# Side chains at the interface of a minibinder for GR183_08845

The site on UPF0235 protein GR183_08845, from Stappia sediminis, poses a mixed chemical problem. Lysines and arginines lie beside prolines, small nonpolar patches and exposed loop backbone, so a binder must accommodate positive charge, hydrophobic surface and hydrogen-bonding groups at close quarters.

Target sequence: MVVTISSACPWQETGDGLRLFLRVTPKAAKDGIDGIKTLDDGRKVVLVRVRAIPDKGAANKAVCTVVAKALGVAKSSVALESGSTSRFKTLRIDGDAQQIAASLTALAGSC

Starting design, a helical minibinder of 75 residues: SNSYEIEDKIWNRYVELLDKAEKGEISAEEGAKRFVEFVKKYPISSDFRKELLDHMADRGGDVYKAFFEAFLALQ

Structure prediction before any mutation:
């Protein structure tokens, strides 16, 4: 039996990296990546917890740091692209898109 | 102005009130009361309700217990 539902991952590979879609839980007990969730509108996100308060800048910096550390990439290769004031954020990750996607699958699960 | 904008408003208020209660600027009970009064203005999904309850339960301590009990009672 083959599942034919959309295989869209919570990321998009690009020519020089990857765009990653997140839902962030701030003021959590621990930093971490918790898996993939399908939103009510069918979009998928990677669930990220950060200990930081959603004080402007602090939570955003923490998200980039947690993601970079989990992926084993330089922090400078991870940047917030959108969602500075929302729990729903898009990150840009520079580097080998296929390697980053494989790492995300290992950390957060299959799409 | 979709449900995710509402969720962002609720999370911002939640964290604000938690922080005030943890710092002793308001009591745990007053913080929980203000949070429930804010949240009941909005329709929330069962998934979002569970997300908040899980967050409160994961942290522990008197402030989070007060928020958990007050929010659990809200239907």
């Amino acid at each position: 039996m083959v599942v034919t539902i959309s295989s869209a991952c919570p990321w998009q590979e690009t020519g020089d990296g990857l765009r990653l879609f997140l839902r962030v839980t701030p003021k959590a007990a621990k930093d971490g990546i918790d898996g993939i969730k399908t939103l009510d509108d069918g979009r998928k996100v990677v669930l990220v917890r950060v200990r930081a308060i959603p004080d402007k800048g602090a939570a955003n910096k923490a998200v980039c740091t947690v993601v970079a550390k989990a992926l084993g990439v330089a922090k400078s290769s991870v940047a917030l692209e959108s969602g500075s004031t929302s729990r729903f954020k898009t990150l840009r990750i520079d580097g080998d898109a296929q390697q980053i996607a494989a790492s995300l699958t290992a950390l957060a699960g299959s799409c | 102005s979709n449900s995710y904008e509402i969720e962002d408003k609720i999370w911002n208020r939640y964290v604000e009130l938690l922080d005030k209660a943890e710092k002793g600027e308001i009591s745990a009970e007053e913080g929980a009361k203000r949070f429930v009064e804010f949240v009941k203005k909005y329709p929330i999904s069962s998934d979002f309700r569970k997300e908040l309850l899980d967050h409160m339960a994961d942290r522990g301590g008197d402030v989070y217990k007060a928020f958990f009990e007050a929010f659990l009672a809200l239907q």

All structures here are computed, and the effect of each change is inferred from a predicted interface, with nothing measured. Each trial is made on, and compared with, the best design so far, called the working design.

## Around the target's P26

Trial 1 is H55->W, in binder helix 3, where the histidine hydrogen-bonds to the backbone of target P26 and K27. The variant is predicted to bind far more weakly. No reliable bound arrangement emerges; tryptophan is probably too bulky to reproduce histidine's close polar fit.

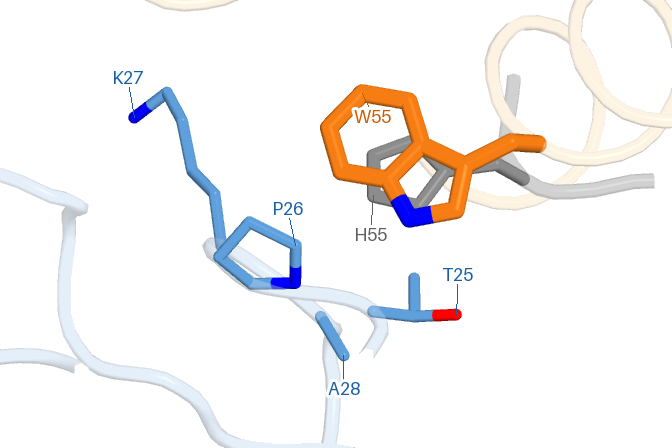
H55->W beside target T25, P26, K27 and A28, with the old side chain gray, the new one orange and target residues blue. Here and below, any dashes link polar atoms that lie close in one sampled model; the discussion ignores those that don't recur across predictions.

Trial 2, W11->D, replaces a helix 1 tryptophan that rests against target T25, P26 and R87. Affinity is expected to fall sharply. The binder again cannot be placed with confidence, suggesting that a small acid is no substitute for a broad ring, even near an arginine.

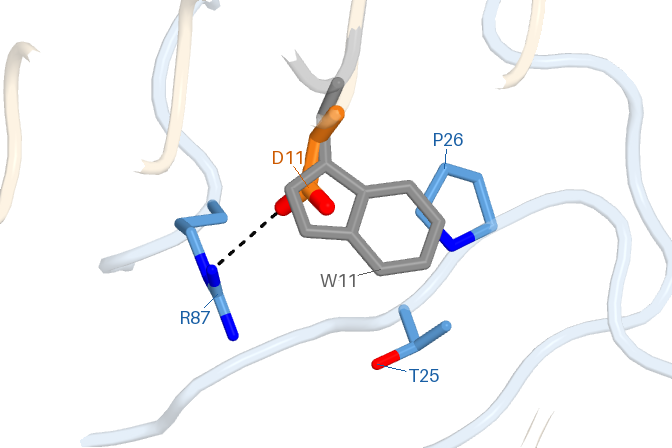
W11->D with target T25, P26 and R87.

Trial 3 combines V15->K/D58->T. The helix 1 valine contacts target P54, while the helix 3 aspartate only grazes target A29. The pair underperforms badly in silico. Binder K15 lies against target P26, T58 remains peripheral, and binder R59 loses its contact with target A29. A positive charge may suit this proline-lined spot poorly, though the changes cannot be separated.

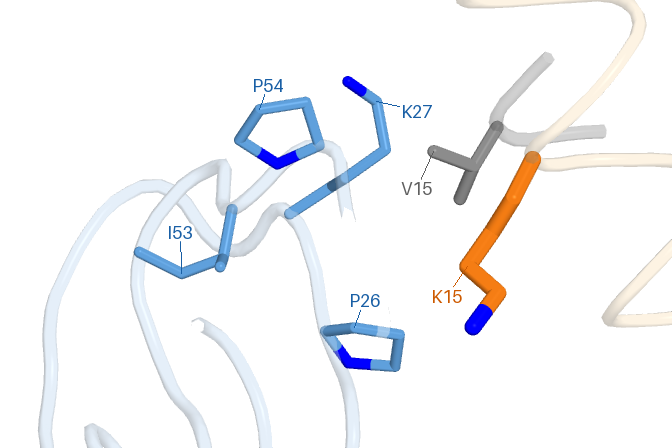
V15->K with target P26, K27, I53 and P54.

## Helix 1 and the loop after helix 3

Trial 4 makes Y4->K/L18->Q in helix 1. The tyrosine covers target L39 and F88 and hydrogen-bonds to the D40 backbone; the leucine leans on target K27. Binding is predicted to weaken greatly. Of those partners, K4 keeps only F88, and it sits near the like-charged target R43, while Q18 hardly reaches K27. Binder H55 also loses its backbone hydrogen bonds. These losses presumably outweigh a new salt bridge from binder D58 to target R49.

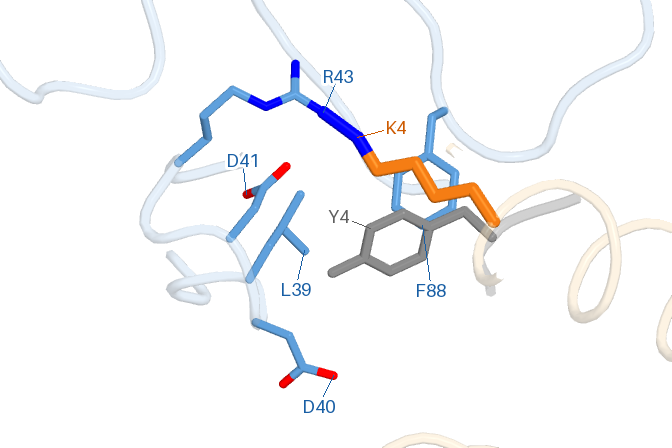
Y4->K with target L39, D40, D41, R43 and F88.

Trial 5 is R59->H, in the loop after helix 3. The arginine touches target A29 and hydrogen-bonds to the K27 backbone, close to that lysine's positive charge. The change is predicted to strengthen binding and enters the working design. H59 keeps the hydrogen bond, adds one to the A29 backbone and nestles against A28 and A29. A compact, largely neutral ring likely fits this loop while relieving repulsion.

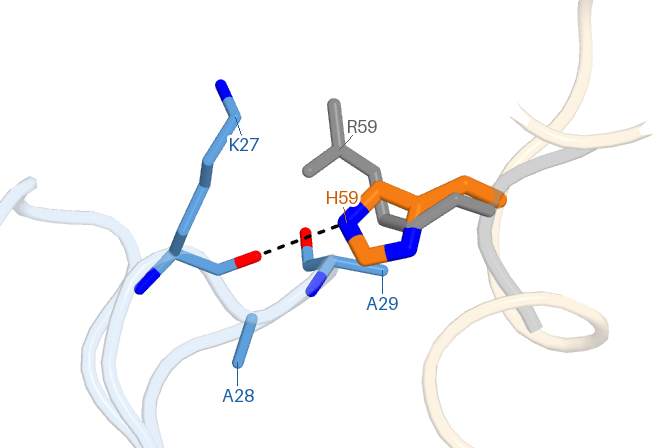
R59->H with target K27, A28 and A29.

In trial 6, Y4->N/D8->M, the tyrosine starts with its contacts to target L39, D40 and F88, and the helix 1 aspartate hydrogen-bonds to target S86 and the R87 backbone. Together the changes are expected to reduce affinity substantially. N4 touches only F88, and M8 lies on R87 without hydrogen bonding. Lost nonpolar coverage and lost polar contacts could both contribute.

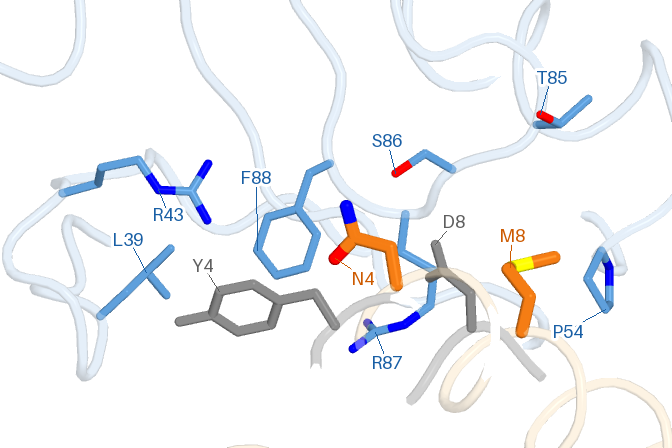
Y4->N/D8->M with target L39, R43, P54, T85, S86, R87 and F88.

Trial 7, G60->D, alters a binder loop residue with no persistent target contact. Predicted binding is about the same. The aspartate finds no partner either, and the working design keeps glycine.

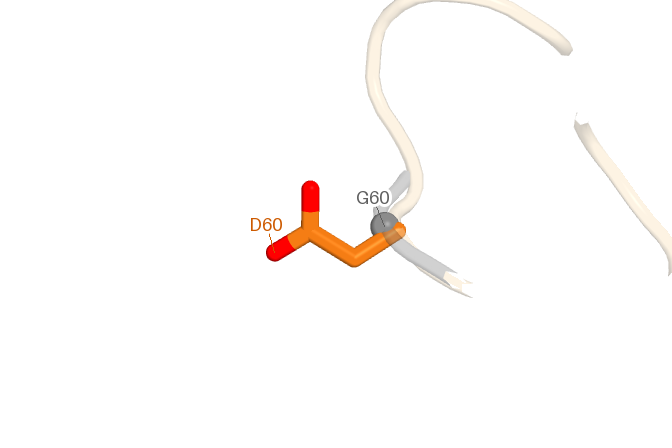
G60->D, with no target residue near enough to be drawn.

Trial 8 pairs V15->I/D19->V in helix 1. In the working design, V15 meets target K27, I53 and P54, and D19 brushes I53. The variant outperforms it in silico, and both changes are carried forward. I15 spans target P26, K27 and P54, V19 just reaches K27, and binder Y64, in helix 4, gains a hydrogen bond to K27. Isoleucine plausibly fills the space between the prolines better, but neither change is tested alone.

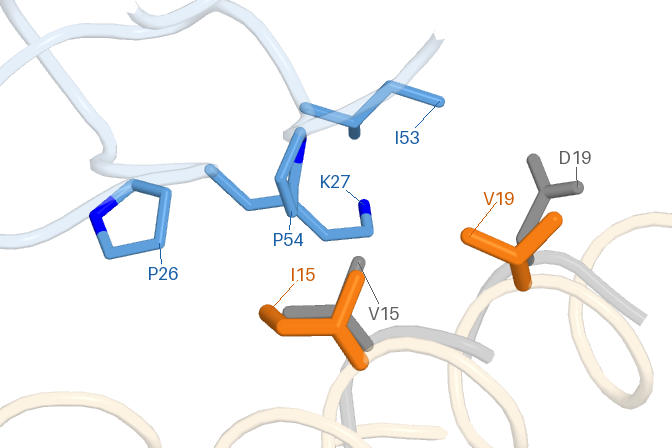
V15->I/D19->V with target P26, K27, I53 and P54.

## The binder's acids and neighbouring aromatics

Trial 9 is D8->L/D47->Y. Binder D8 hydrogen-bonds to target S86 and the R87 backbone, and D47, in helix 3, forms a salt bridge with target K37. Expected affinity hardly moves, and neither change is kept. L8 skims target T85, S86 and R87, Y47 rests on K37, and binder E7 switches its salt bridge from target R87 to R23. The aspartates' polar contacts appear dispensable, unless the new contacts compensate.

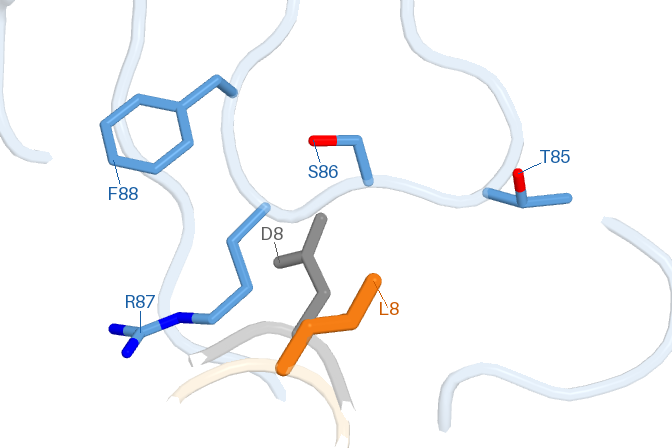
D8->L with target T85, S86, R87 and F88.

Trial 10, Y14->F, removes the hydroxyl from a helix 1 residue that makes no lasting contact with the target. This is predicted to impair binding. F14 also stays clear of the target, so direct contacts do not explain the result. Binder V19 settles against target K27, but H55 loses its hydrogen bond to the target P26 backbone, hinting that the hydroxyl helps position the binding face.

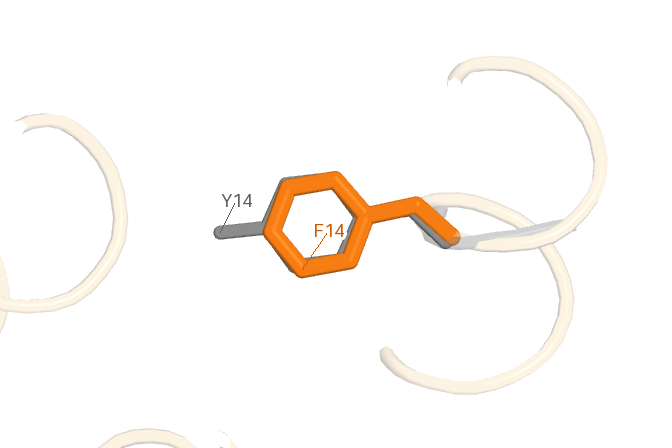
Y14->F, with no target residue within drawing range.

Trial 11 makes E7->L in helix 1, where the glutamate forms a salt bridge with target R87. The variant performs on a par with the working design in silico and is not adopted. L7 makes only glancing contact with R87, so the bridge seems to add little.

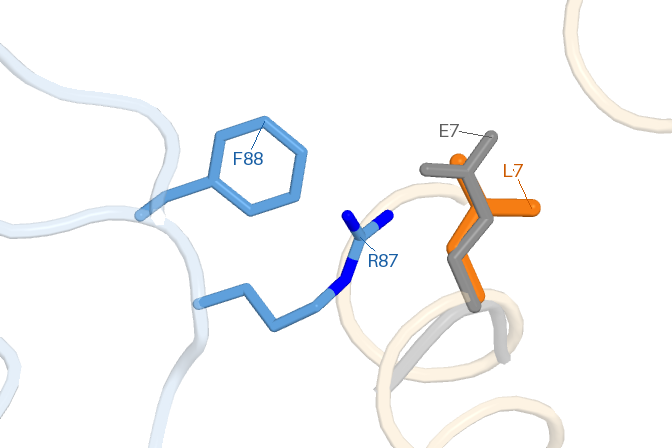
E7->L with target R87 and F88.

In trial 12, D47->S replaces the binder's salt-bridge partner for target K37. Predicted binding is essentially unchanged, and D47 stays. Serine makes no sustained target contact; perhaps the original ion pair gains little over leaving both charges in water.

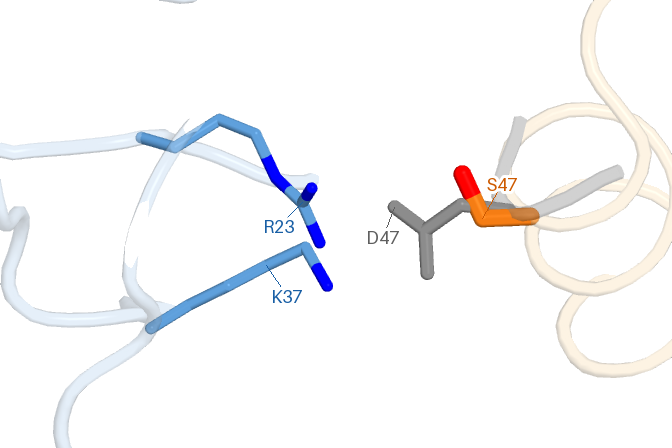
D47->S with target R23 and K37.

Trial 13 combines Y4->N/E51->L. The tyrosine engages target L39, D40 and F88, and the helix 3 glutamate forms salt bridges with target R23 and R87. The variant is predicted to bind more weakly. N4 again retains only F88, while L51 lies against R23 without offsetting its charge. Either loss could be responsible, so this does not establish a need for E51.

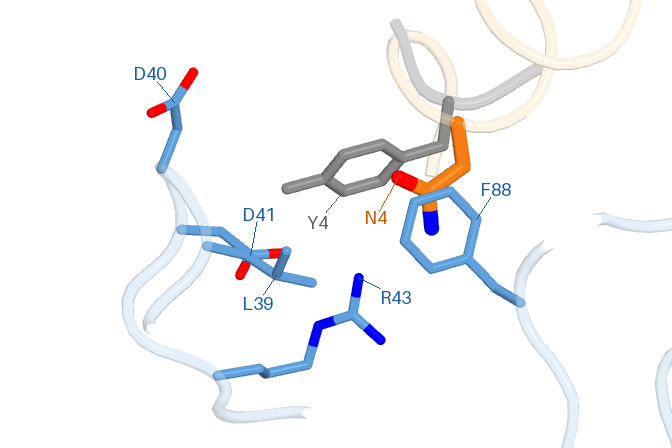
Y4->N with target L39, D40, D41, R43 and F88.

Trial 14, E7->F/D8->K, replaces the acid paired with target R87 and the acid that hydrogen-bonds to target S86 and the R87 backbone. A steep drop in affinity is expected, and no dependable complex is modelled. Since earlier variants tolerate losing either acid, the likelier causes are a lysine beside R87, the phenylalanine's bulk or the removal of both negative charges at once.

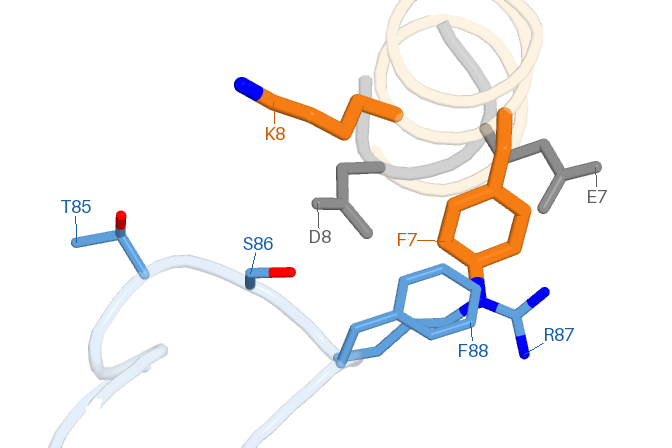
E7->F/D8->K with target T85, S86, R87 and F88.

## The target's K27 loop and the flanking contacts

Trial 15 is I15->Q/H59->W. The isoleucine contacts target P26, K27 and P54; the histidine lies on target A28 and A29 and hydrogen-bonds to the K27 and A29 backbone. The pair is predicted to impair binding severely. Q15 holds only P54, and W59 lies along K27, A28 and A29 but loses the A29 hydrogen bond. Poorer nonpolar fit at binder position 15 and poorer polar fit at 59 are both plausible causes.

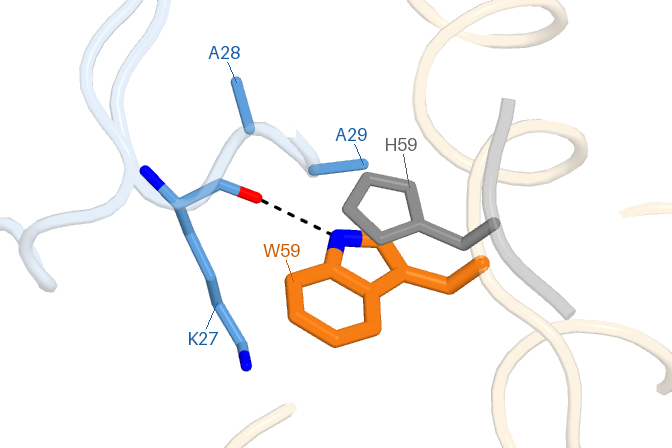
H59->W with target K27, A28 and A29.

Trial 16, E7->M, again replaces the glutamate that pairs with target R87. No appreciable shift in affinity is expected, and E7 is retained. M7 contacts target F88 instead, consistent with a position that accepts either an acid or a flexible nonpolar chain.

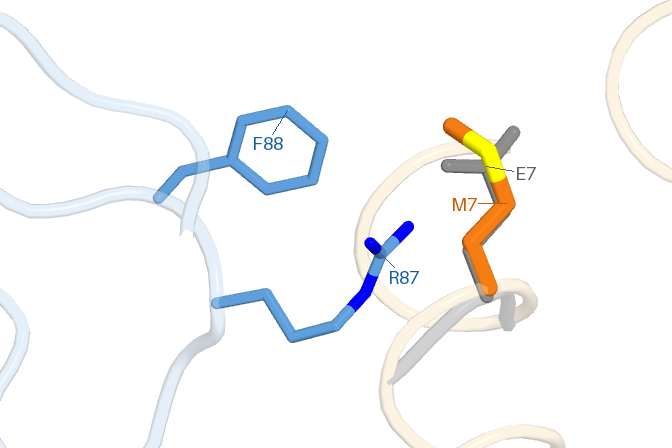
E7->M with target R87 and F88.

Trial 17 makes D47->N, neutralizing the binder residue that pairs with target K37. The variant roughly matches the working design in silico and is not kept. N47 hydrogen-bonds to target D40, further suggesting that the salt bridge is optional.

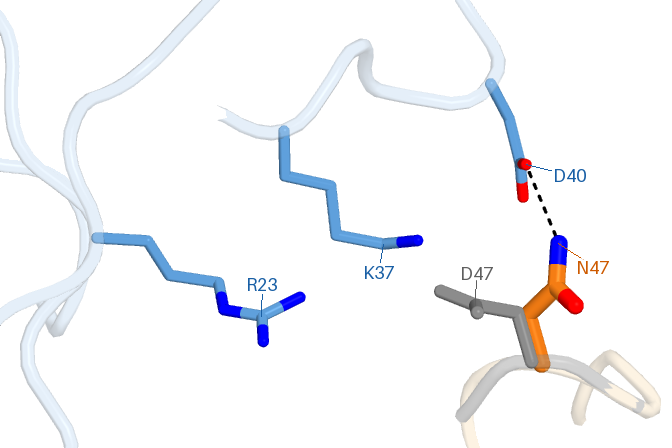
D47->N with target R23, K37 and D40.

## The resulting interface

The best design overall carries V15->I/D19->V/R59->H. It is predicted to bind far more tightly than the starting design, with a confidently modelled interface.

Its sequence: SNSYEIEDKIWNRYIELLVKAEKGEISAEEGAKRFVEFVKKYPISSDFRKELLDHMADHGGDVYKAFFEAFLALQ

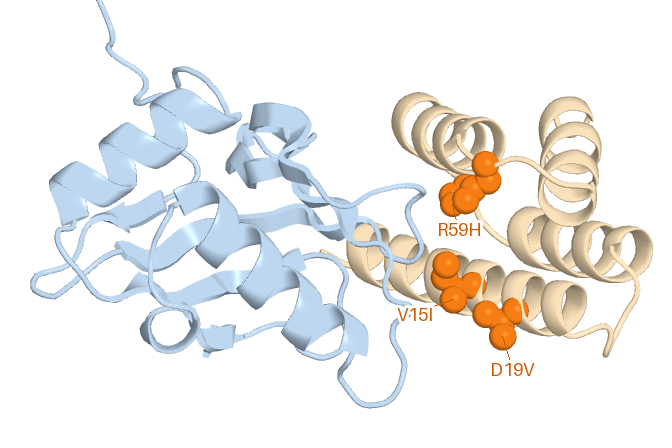
The whole final complex, with the target pale blue, the binder pale orange and side chains that differ from the start as orange spheres.

The predictions favor a binder that fits closely around the target loop from P26 to A29. Binder W11 supplies a broad ring against target P26 and R87, while H55 and H59 offer compact hydrogen-bonding rings to the loop backbone. These positions have the clearest support from single changes, along with binder Y14, whose hydroxyl appears to act indirectly.

On the evidence of paired changes, the predictions also favor a branched nonpolar residue at binder position 15, between target P26 and P54, and tyrosine at position 4, over target L39 and F88. Binder L18, V19 and E51 are reasonable to keep, though their separate contributions are unknown. Binder positions 7, 47 and 60, and probably 8, tolerate some substitution without predicted gain.

The changes to avoid, by these predictions, are an acid at binder position 11, tryptophan at 55, phenylalanine at 14 and, less certainly, polar replacements at 4 and 15. Positive charge facing target K27, R43 or R87 also looks unfavorable. Despite the site's basic character, nonpolar fit and backbone hydrogen bonds appear to matter more than the flanking salt bridges.